User: The target is DUF6879 domain-containing protein.

Target sequence: MPVDGSSPVLLDGEEWQSYFRDFRHSAFRLEVHQTYTMPAESESLRSFLGGDSLPEGFNAAWHQTIRGHIASGRTMTRAKIARRPLTDYSRYLFEWCIPGNVAAGEDYRIVDLTDRPEAGLPDQDFWLFDDAVVVHLNYRADGTQINRELIMDPDLDTYRLWRDLALKDAVPFGEYRS

Starting binder: MSEEEKEDEKLSEEARRQVEKKLKEEGLKYEQLEPFKMLSARAAEAIYNVEGKKVKAYYGKLSGKIVIKEIEKLQ

Computed backbone of the complex, before any changes:
């Protein structure tokens, strides 16, 4: 094994899922894209756009995960950058996905940047676990996910600043009005 | 010692063993500079000097993956 610093740690499968089970204090997500093209959501997005009602039990496994963490005193927070007019995906996210996450206890906040310049926020989706572990989620322009990269030597002060900046003017989802 | 601390100690010992085994198999000189820190209950990393370079060594228990990344040169 050469020592060259070019080998990324890509997270997949059970190892990736374990980060959502095993964090000990907090998980923060910055969401910067207006559209995510995830295979697992394609059927539900199509159902939403077709005018169907929200199915019973929608996203229940994730809601149970959230509830478990909240009951244990851990926190889960998201800052979603939104730009109006909302894309089809963002409408689906706001109407079908976020309400249940918030009801389960996730602190989901909206940073509306429609008429404001970015306030020093990156163009990079990431998770910050336990205020110390950074995972980049990389996407193509069309919203398809490329990979999930554990950042082995993150400038933690920068990610903590980005979290704090995103949350400074963010509006809790339940108070966010169009 | 809590159960979490016991499991962290086990992971730290396993990570050290696996990382150093791989470094030895590659014929590389090494010295641990900082102890392993837990990234999760199933992954850890530490700082090493490897062949005069300061590196971060990652160990993932579920995948068995070991990754070495140079973070700065040592003079």
């Amino acid at each position: 094994m050469p020592v060259d610093g070019s080998s990324p740690v890509l997270l997949d499968g059970e190892e990736w899922q374990s980060y959502f089970r095993d964090f000990r204090h907090s998980a923060f997500r910055l969401e910067v894209h207006q559209t995510y093209t995830m295979p697992a959501e394609s059927e539900s997005l199509r159902s939403f756009l077709g005018g169907d009602s929200l199915p019973e039990g929608f996203n229940a496994a994730w809601h149970q995960t959230i509830r478990g963490h909240i009951a244990s005193g851990r926190t889960m927070t998201r800052a979603k950058i939104a730009r109006r007019p909302l894309t089809d995906y963002s409408r689906y996210l706001f109407e079908w996905c976020i309400p249940g996450n918030v009801a389960a206890g996730e602190d989901y906040r909206i940073v509306d940047l429609t008429d404001r310049p970015e306030a020093g926020l990156p163009d990079q989706d990431f998770w910050l676990f336990d205020d110390a572990v950074v995972v980049h989620l990389n996407y193509r322009a069309d919203g398809t996910q490329i990979n999930r990269e554990l950042i082995m030597d993150p400038d933690l002060d920068t990610y903590r600043l980005w979290r704090d900046l995103a949350l400074k003017d963010a509006v809790p989802f339940g108070e966010y009005r169009s | 010692m809590s159960e979490e601390e016991k499991e962290d100690e086990k992971l730290s010992e396993e990570a050290r063993r696996q990382v150093e085994k791989k470094l030895k198999e590659e014929g590389l000189k090494y010295e641990q500079l900082e102890p392993f820190k837990m990234l999760s209950a199933r992954a850890a990393e530490a700082i090493y000097n490897v062949e005069g370079k300061k590196v971060k060594a990652y160990y993932g228990k579920l995948s068995g993956k070991i990754v070495i990344k140079e973070i700065e040169k040592l003079q």

All structures and effects on binding here are computational predictions, not measurements.

What happens with the binder swaps R42→F and G60→Y?

Advisor: Predicted binding is much weaker. Loop residue R42 forms a salt bridge with target D22, while G60 in strand 4 grazes target E15. The candidate has no reliable placement on the target. Losing the charge pair or crowding the space beside glycine could be responsible.

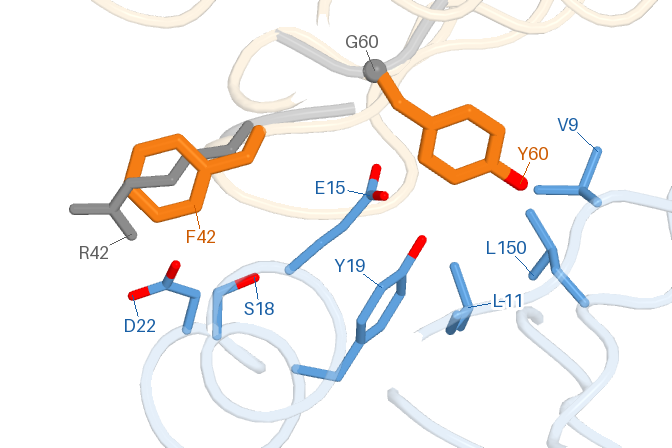
R42→F and G60→Y on the earlier pose, with old side chains gray, new ones orange and target residues, including E15 and D22, blue. Only one of the repeated predictions is pictured each time, with dashes for its possible hydrogen bonds; the text follows the consensus of the predictions, so the two can differ.

User: What about K69→R alone?

Advisor: This swap is expected to hurt. K69 in strand 5 rests against target G5 and M152, and with arginine the binding arrangement becomes uncertain. The charge is unchanged, so arginine's broader tip may fit less well.

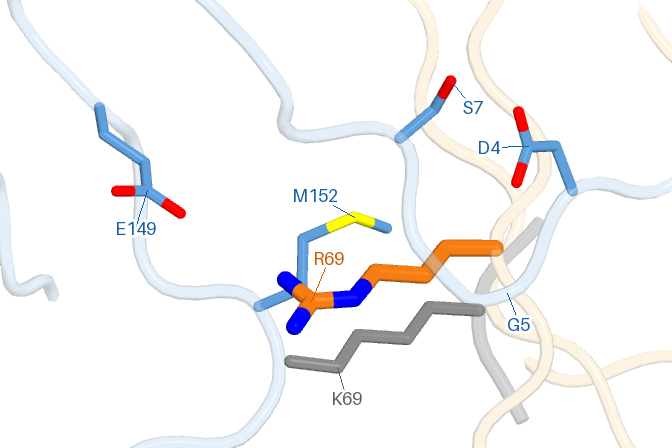
K69→R near target G5, E149 and M152.

User: How do R42→F, A43→L and E51→D fare?

Advisor: They make a far poorer predicted binder, with no dependable pose. R42 again gives up its bridge to target D22. Beforehand, A43 in strand 3 only brushes target Y19, and loop residue E51 has no steady contact. R42→F is a recurring suspect, but it is not isolated.

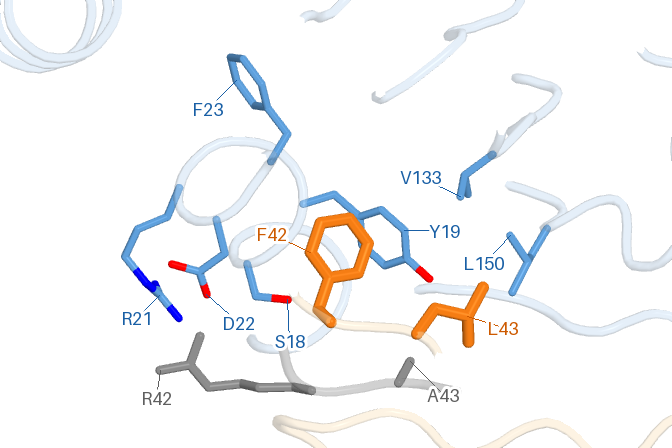
R42→F and A43→L beside target Y19, R21 and D22.

User: And L28→K, K69→Y and I71→E?

Advisor: The modelled interaction gets much weaker, so the starting binder remains the best design so far. Its loop residues L28 and I71 lie near target M1 and against target D153, respectively, while K69 meets target G5 and M152. The new contacts are unresolved, though glutamate could be repelled by D153 and tyrosine could be too bulky.

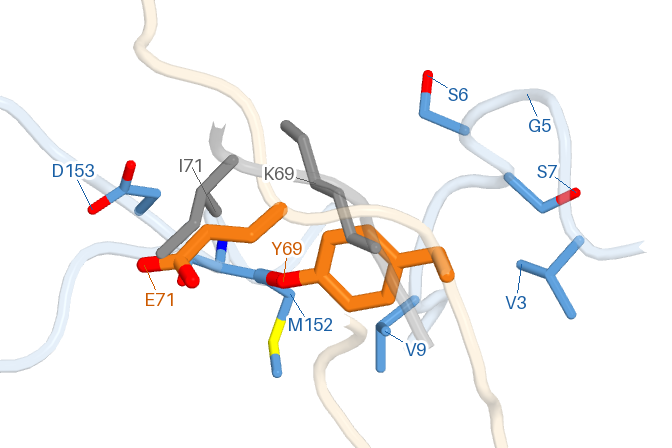
K69→Y and I71→E near target G5, M152 and D153.

User: What do E4→R and S40→L do?

Advisor: Predicted binding is stronger, and this candidate becomes the best design so far. In strand 2, S40 touches target Y19, whereas leucine also reaches target F23 and F129, plausibly covering more of this aromatic patch. In helix 1, E4 only skims target R24, and arginine puts a like charge beside it. Binder A41 also moves from target D22 to E15 and Y19, and binder R42 loses both its D22 bridge and its closeness to the target's positive R21. Leucine offers the more favorable chemistry, but the swaps' effects cannot be separated.

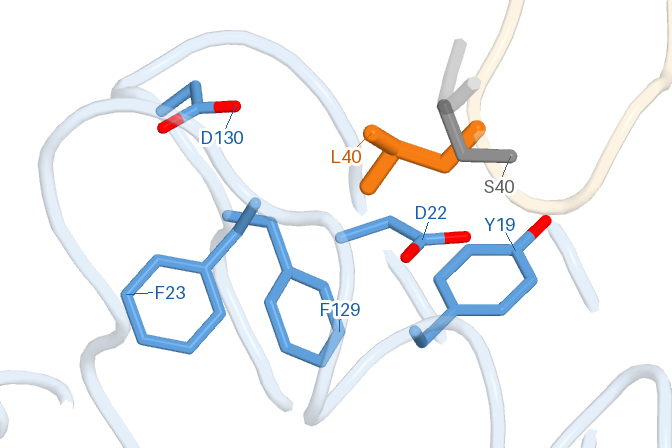
S40→L among target Y19, F23 and F129.

User: From there, what about R4→E, A43→L and K65→R?

Advisor: Together they are expected to help, and all are carried forward. The restored E4 forms a salt bridge with target R24. L43 reaches target Y19, where alanine has no lasting contact. In strand 5, R65 keeps lysine's hydrogen bond to the backbone of target L10 and adds a salt bridge with target E15.

The pose also shifts. Binder L39 and L40 gain target V133, L40 leaves target F129, and binder A41 trades target E15 and Y19 for a backbone-to-backbone hydrogen bond with D22. Better charge pairing and nonpolar contact may both contribute.

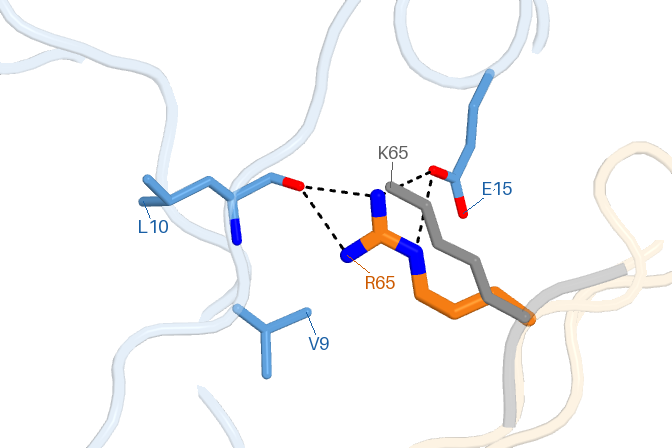
K65→R near target L10 and E15, with the old binder laid onto the new pose.

User: Does E45→Q change anything?

Advisor: Predicted binding is about the same, and the swap is not kept. Neither side chain at this strand 3 position steadily touches the target, which probably explains the tolerance. A new contact between binder K22 and target M1 brings no evident benefit.

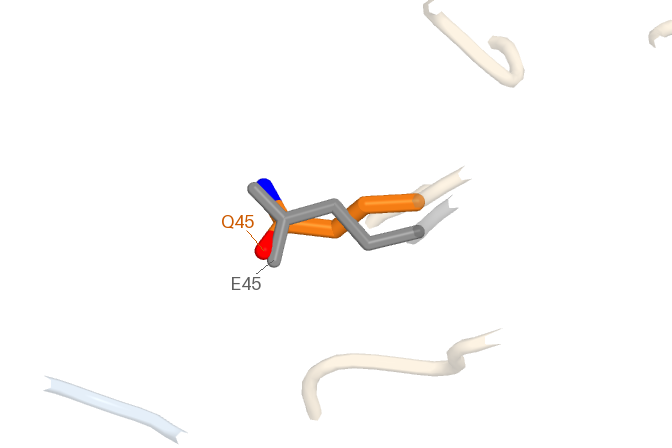
E45→Q, with no target residue close enough to be drawn.

User: How about L28→V, R42→L and V55→M?

Advisor: This candidate is a much poorer predicted binder. In the best design so far, L28 touches target P2, R42 again bridges to target D22, and V55 in strand 4 grazes target V3. After the swaps, the binder cannot be placed with confidence. Leucine cannot supply R42's charge, although the other size changes may matter too.

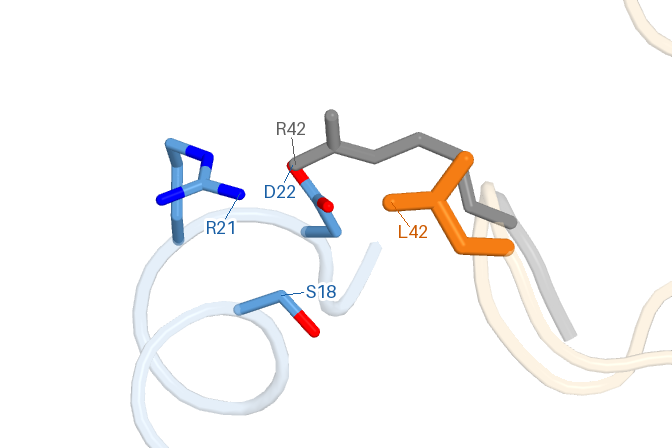
R42→L beside target S18, R21 and D22.

User: What comes of K56→A, I68→A and K69→E?

Advisor: The modelled interaction gets far weaker, leaving no trustworthy pose. K56 in strand 4 pairs with target D153, I68 in strand 5 leans on target V3, and K69 lies against target M152. The alanines remove a charge and nonpolar surface, while glutamate adds negative charge near an acidic loop. Any of these could contribute.

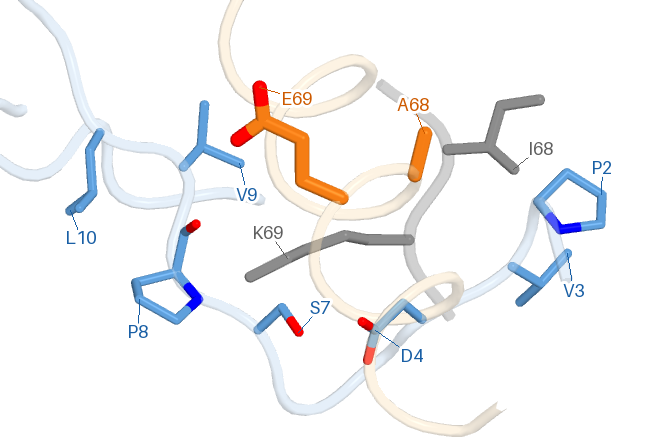
K69→E and I68→A on the earlier pose, near target V3, D4 and V9.

User: What does E4→D do?

Advisor: It leaves predicted binding essentially unchanged, so E4 stays. The shorter aspartate loses the salt bridge with target R24, while binder Y58, K69 and I71 gain contacts with target D153. Either that bridge matters little or the new contacts offset its loss.

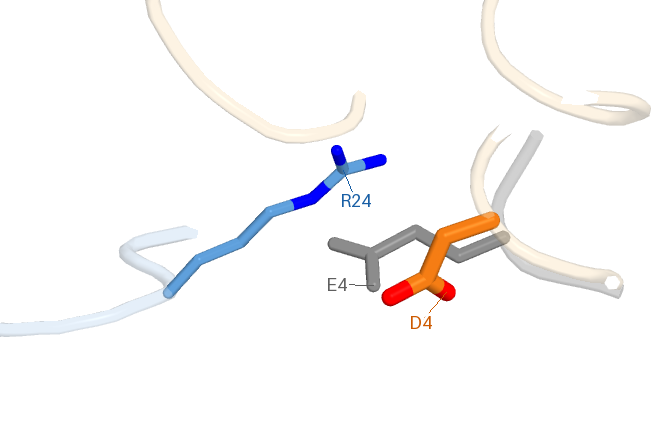
E4→D shown with target R24.

User: And K56→Q with Y58→Q?

Advisor: Predicted binding is weaker. Q56 still touches target D153 and forms a hydrogen bond to its backbone, but the salt bridge is gone. Also in strand 4, Q58 meets target M152 as tyrosine does, though with a smaller, more polar side chain. Lost charge pairing or reduced nonpolar contact may outweigh binder E26's new contact with target M1.

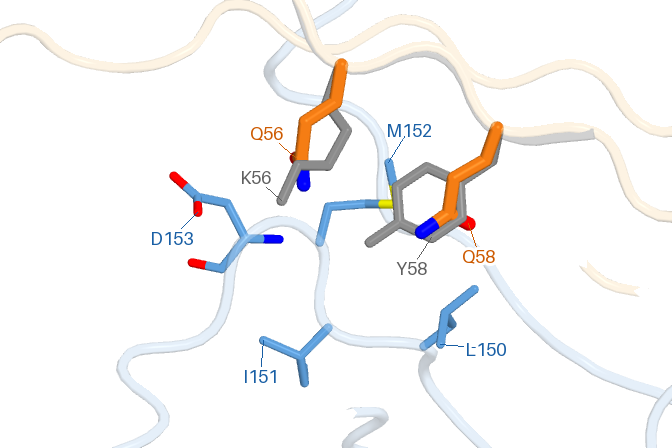
K56→Q and Y58→Q beside target L150, M152 and D153.

User: What happens with L40→S and K56→R?

Advisor: The pair is expected to hurt greatly, and no clear binding arrangement emerges. L40 nestles among target Y19, D22, F23 and V133, a space that small, polar serine probably cannot fill. Arginine retains the charge that K56 offers target D153, but its different shape may also carry a cost.

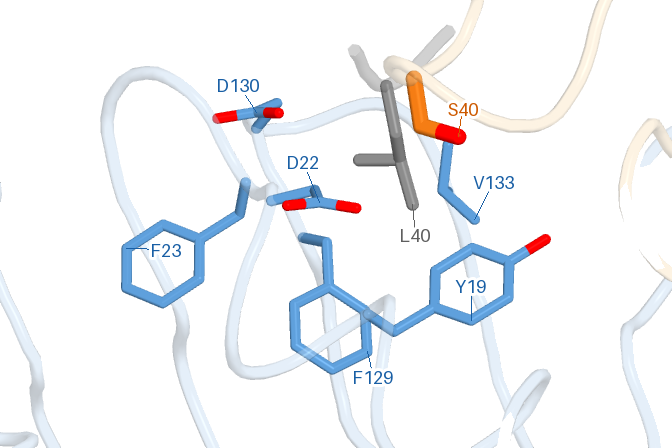
L40→S among target Y19, D22, F23 and V133.

User: How do V50→A and Y58→N fare?

Advisor: Predicted binding is much weaker. V50 in strand 3 lightly touches target V3, and Y58 rests on target M152. The candidate's contacts are too uncertain to read, but both swaps shrink the side chain, and polar asparagine seems a poor partner for methionine.

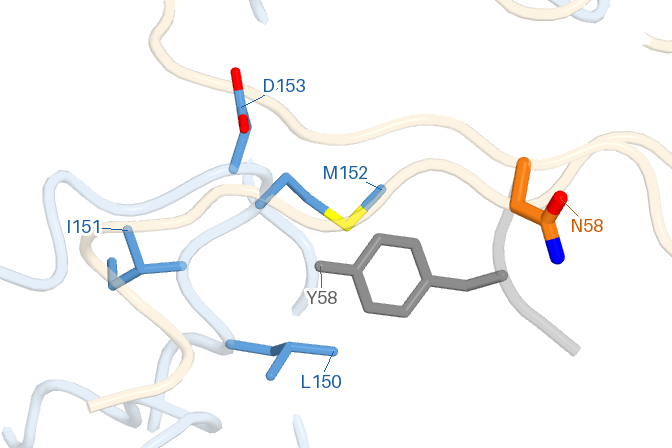
Y58→N on the earlier pose, near target L150 and M152.

User: What about Y58→M alone?

Advisor: The modelled interaction gets much stronger, making this the best design so far. Methionine keeps tyrosine's contact with target M152 and also reaches target L150. Binder K56 now lies against M152 too and forms a hydrogen bond to its backbone. This swap is isolated, so it earns the credit. A flexible, nonpolar chain probably fits here better than a rigid ring, while offering a hydrophobic surface that glutamine and asparagine largely lack.

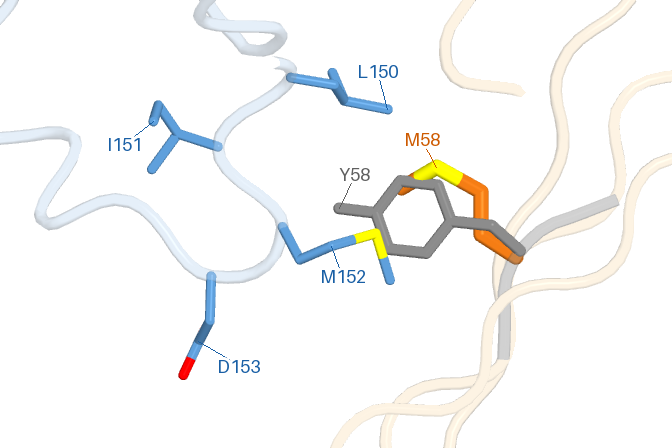
Y58→M beside target L150, M152 and D153.

User: What do E4→Y and K56→R do?

Advisor: They give a far poorer predicted binder and are not kept. Y4 still touches target R24 but cannot form the salt bridge. R56 preserves lysine's contacts with target M152 and D153. The contacts do not explain so large a drop, especially as E4→D loses the same bridge without a clear cost.

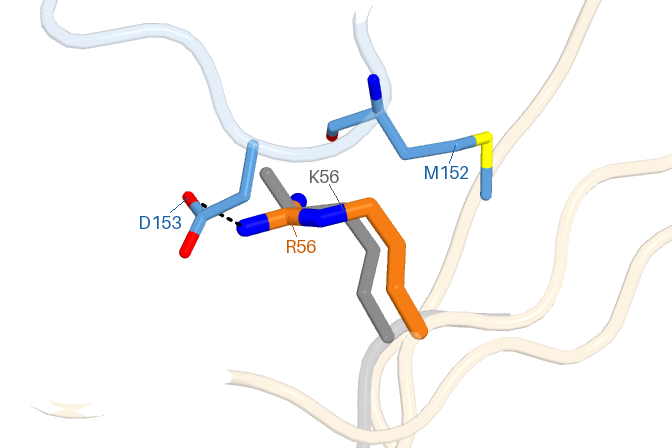
K56→R beside target M152 and D153.

User: Which design is best overall?

Advisor: The candidate carrying S40→L, A43→L, Y58→M and K65→R is best. Its predicted binding is much stronger than the starting binder's, and its interface is modelled with confidence.

Its sequence: MSEEEKEDEKLSEEARRQVEKKLKEEGLKYEQLEPFKMLLARLAEAIYNVEGKKVKAMYGKLSGRIVIKEIEKLQ

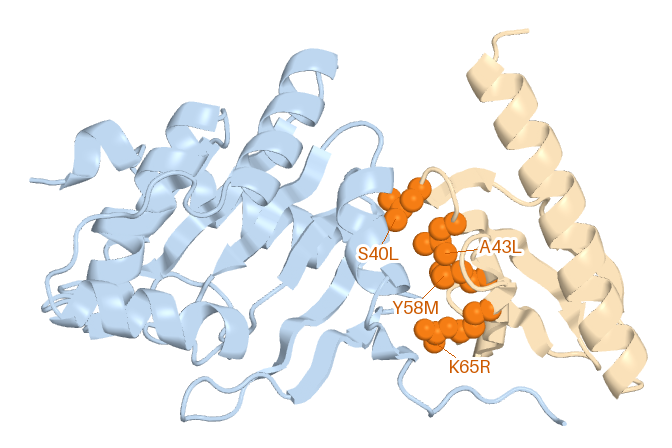
The whole final complex, with the target pale blue, the binder pale orange and side chains that differ from the start as orange spheres.

User: What does this target want from a binder?

Advisor: The predictions favor nonpolar side chains on the target's hydrophobic patches, with complementary charges nearby. The clearest case is methionine at binder position 58, against target L150 and M152. Leucine at 40, against target Y19, F23 and V133, and at 43, against Y19, also looks favorable, though that evidence comes from combined swaps.

Around these, the favored design pairs binder R42, K56 and R65 with target D22, D153 and E15, respectively, and keeps lysine at 69 against target G5 and M152. Binder position 4 accepts either acidic residue, and 45 tolerates glutamine.

The predictions argue against arginine at 69. Less certainly, because these swaps never appear alone, they also disfavor hydrophobic residues at 42, serine at 40, polar amides at 58, and replacing K56, even with arginine.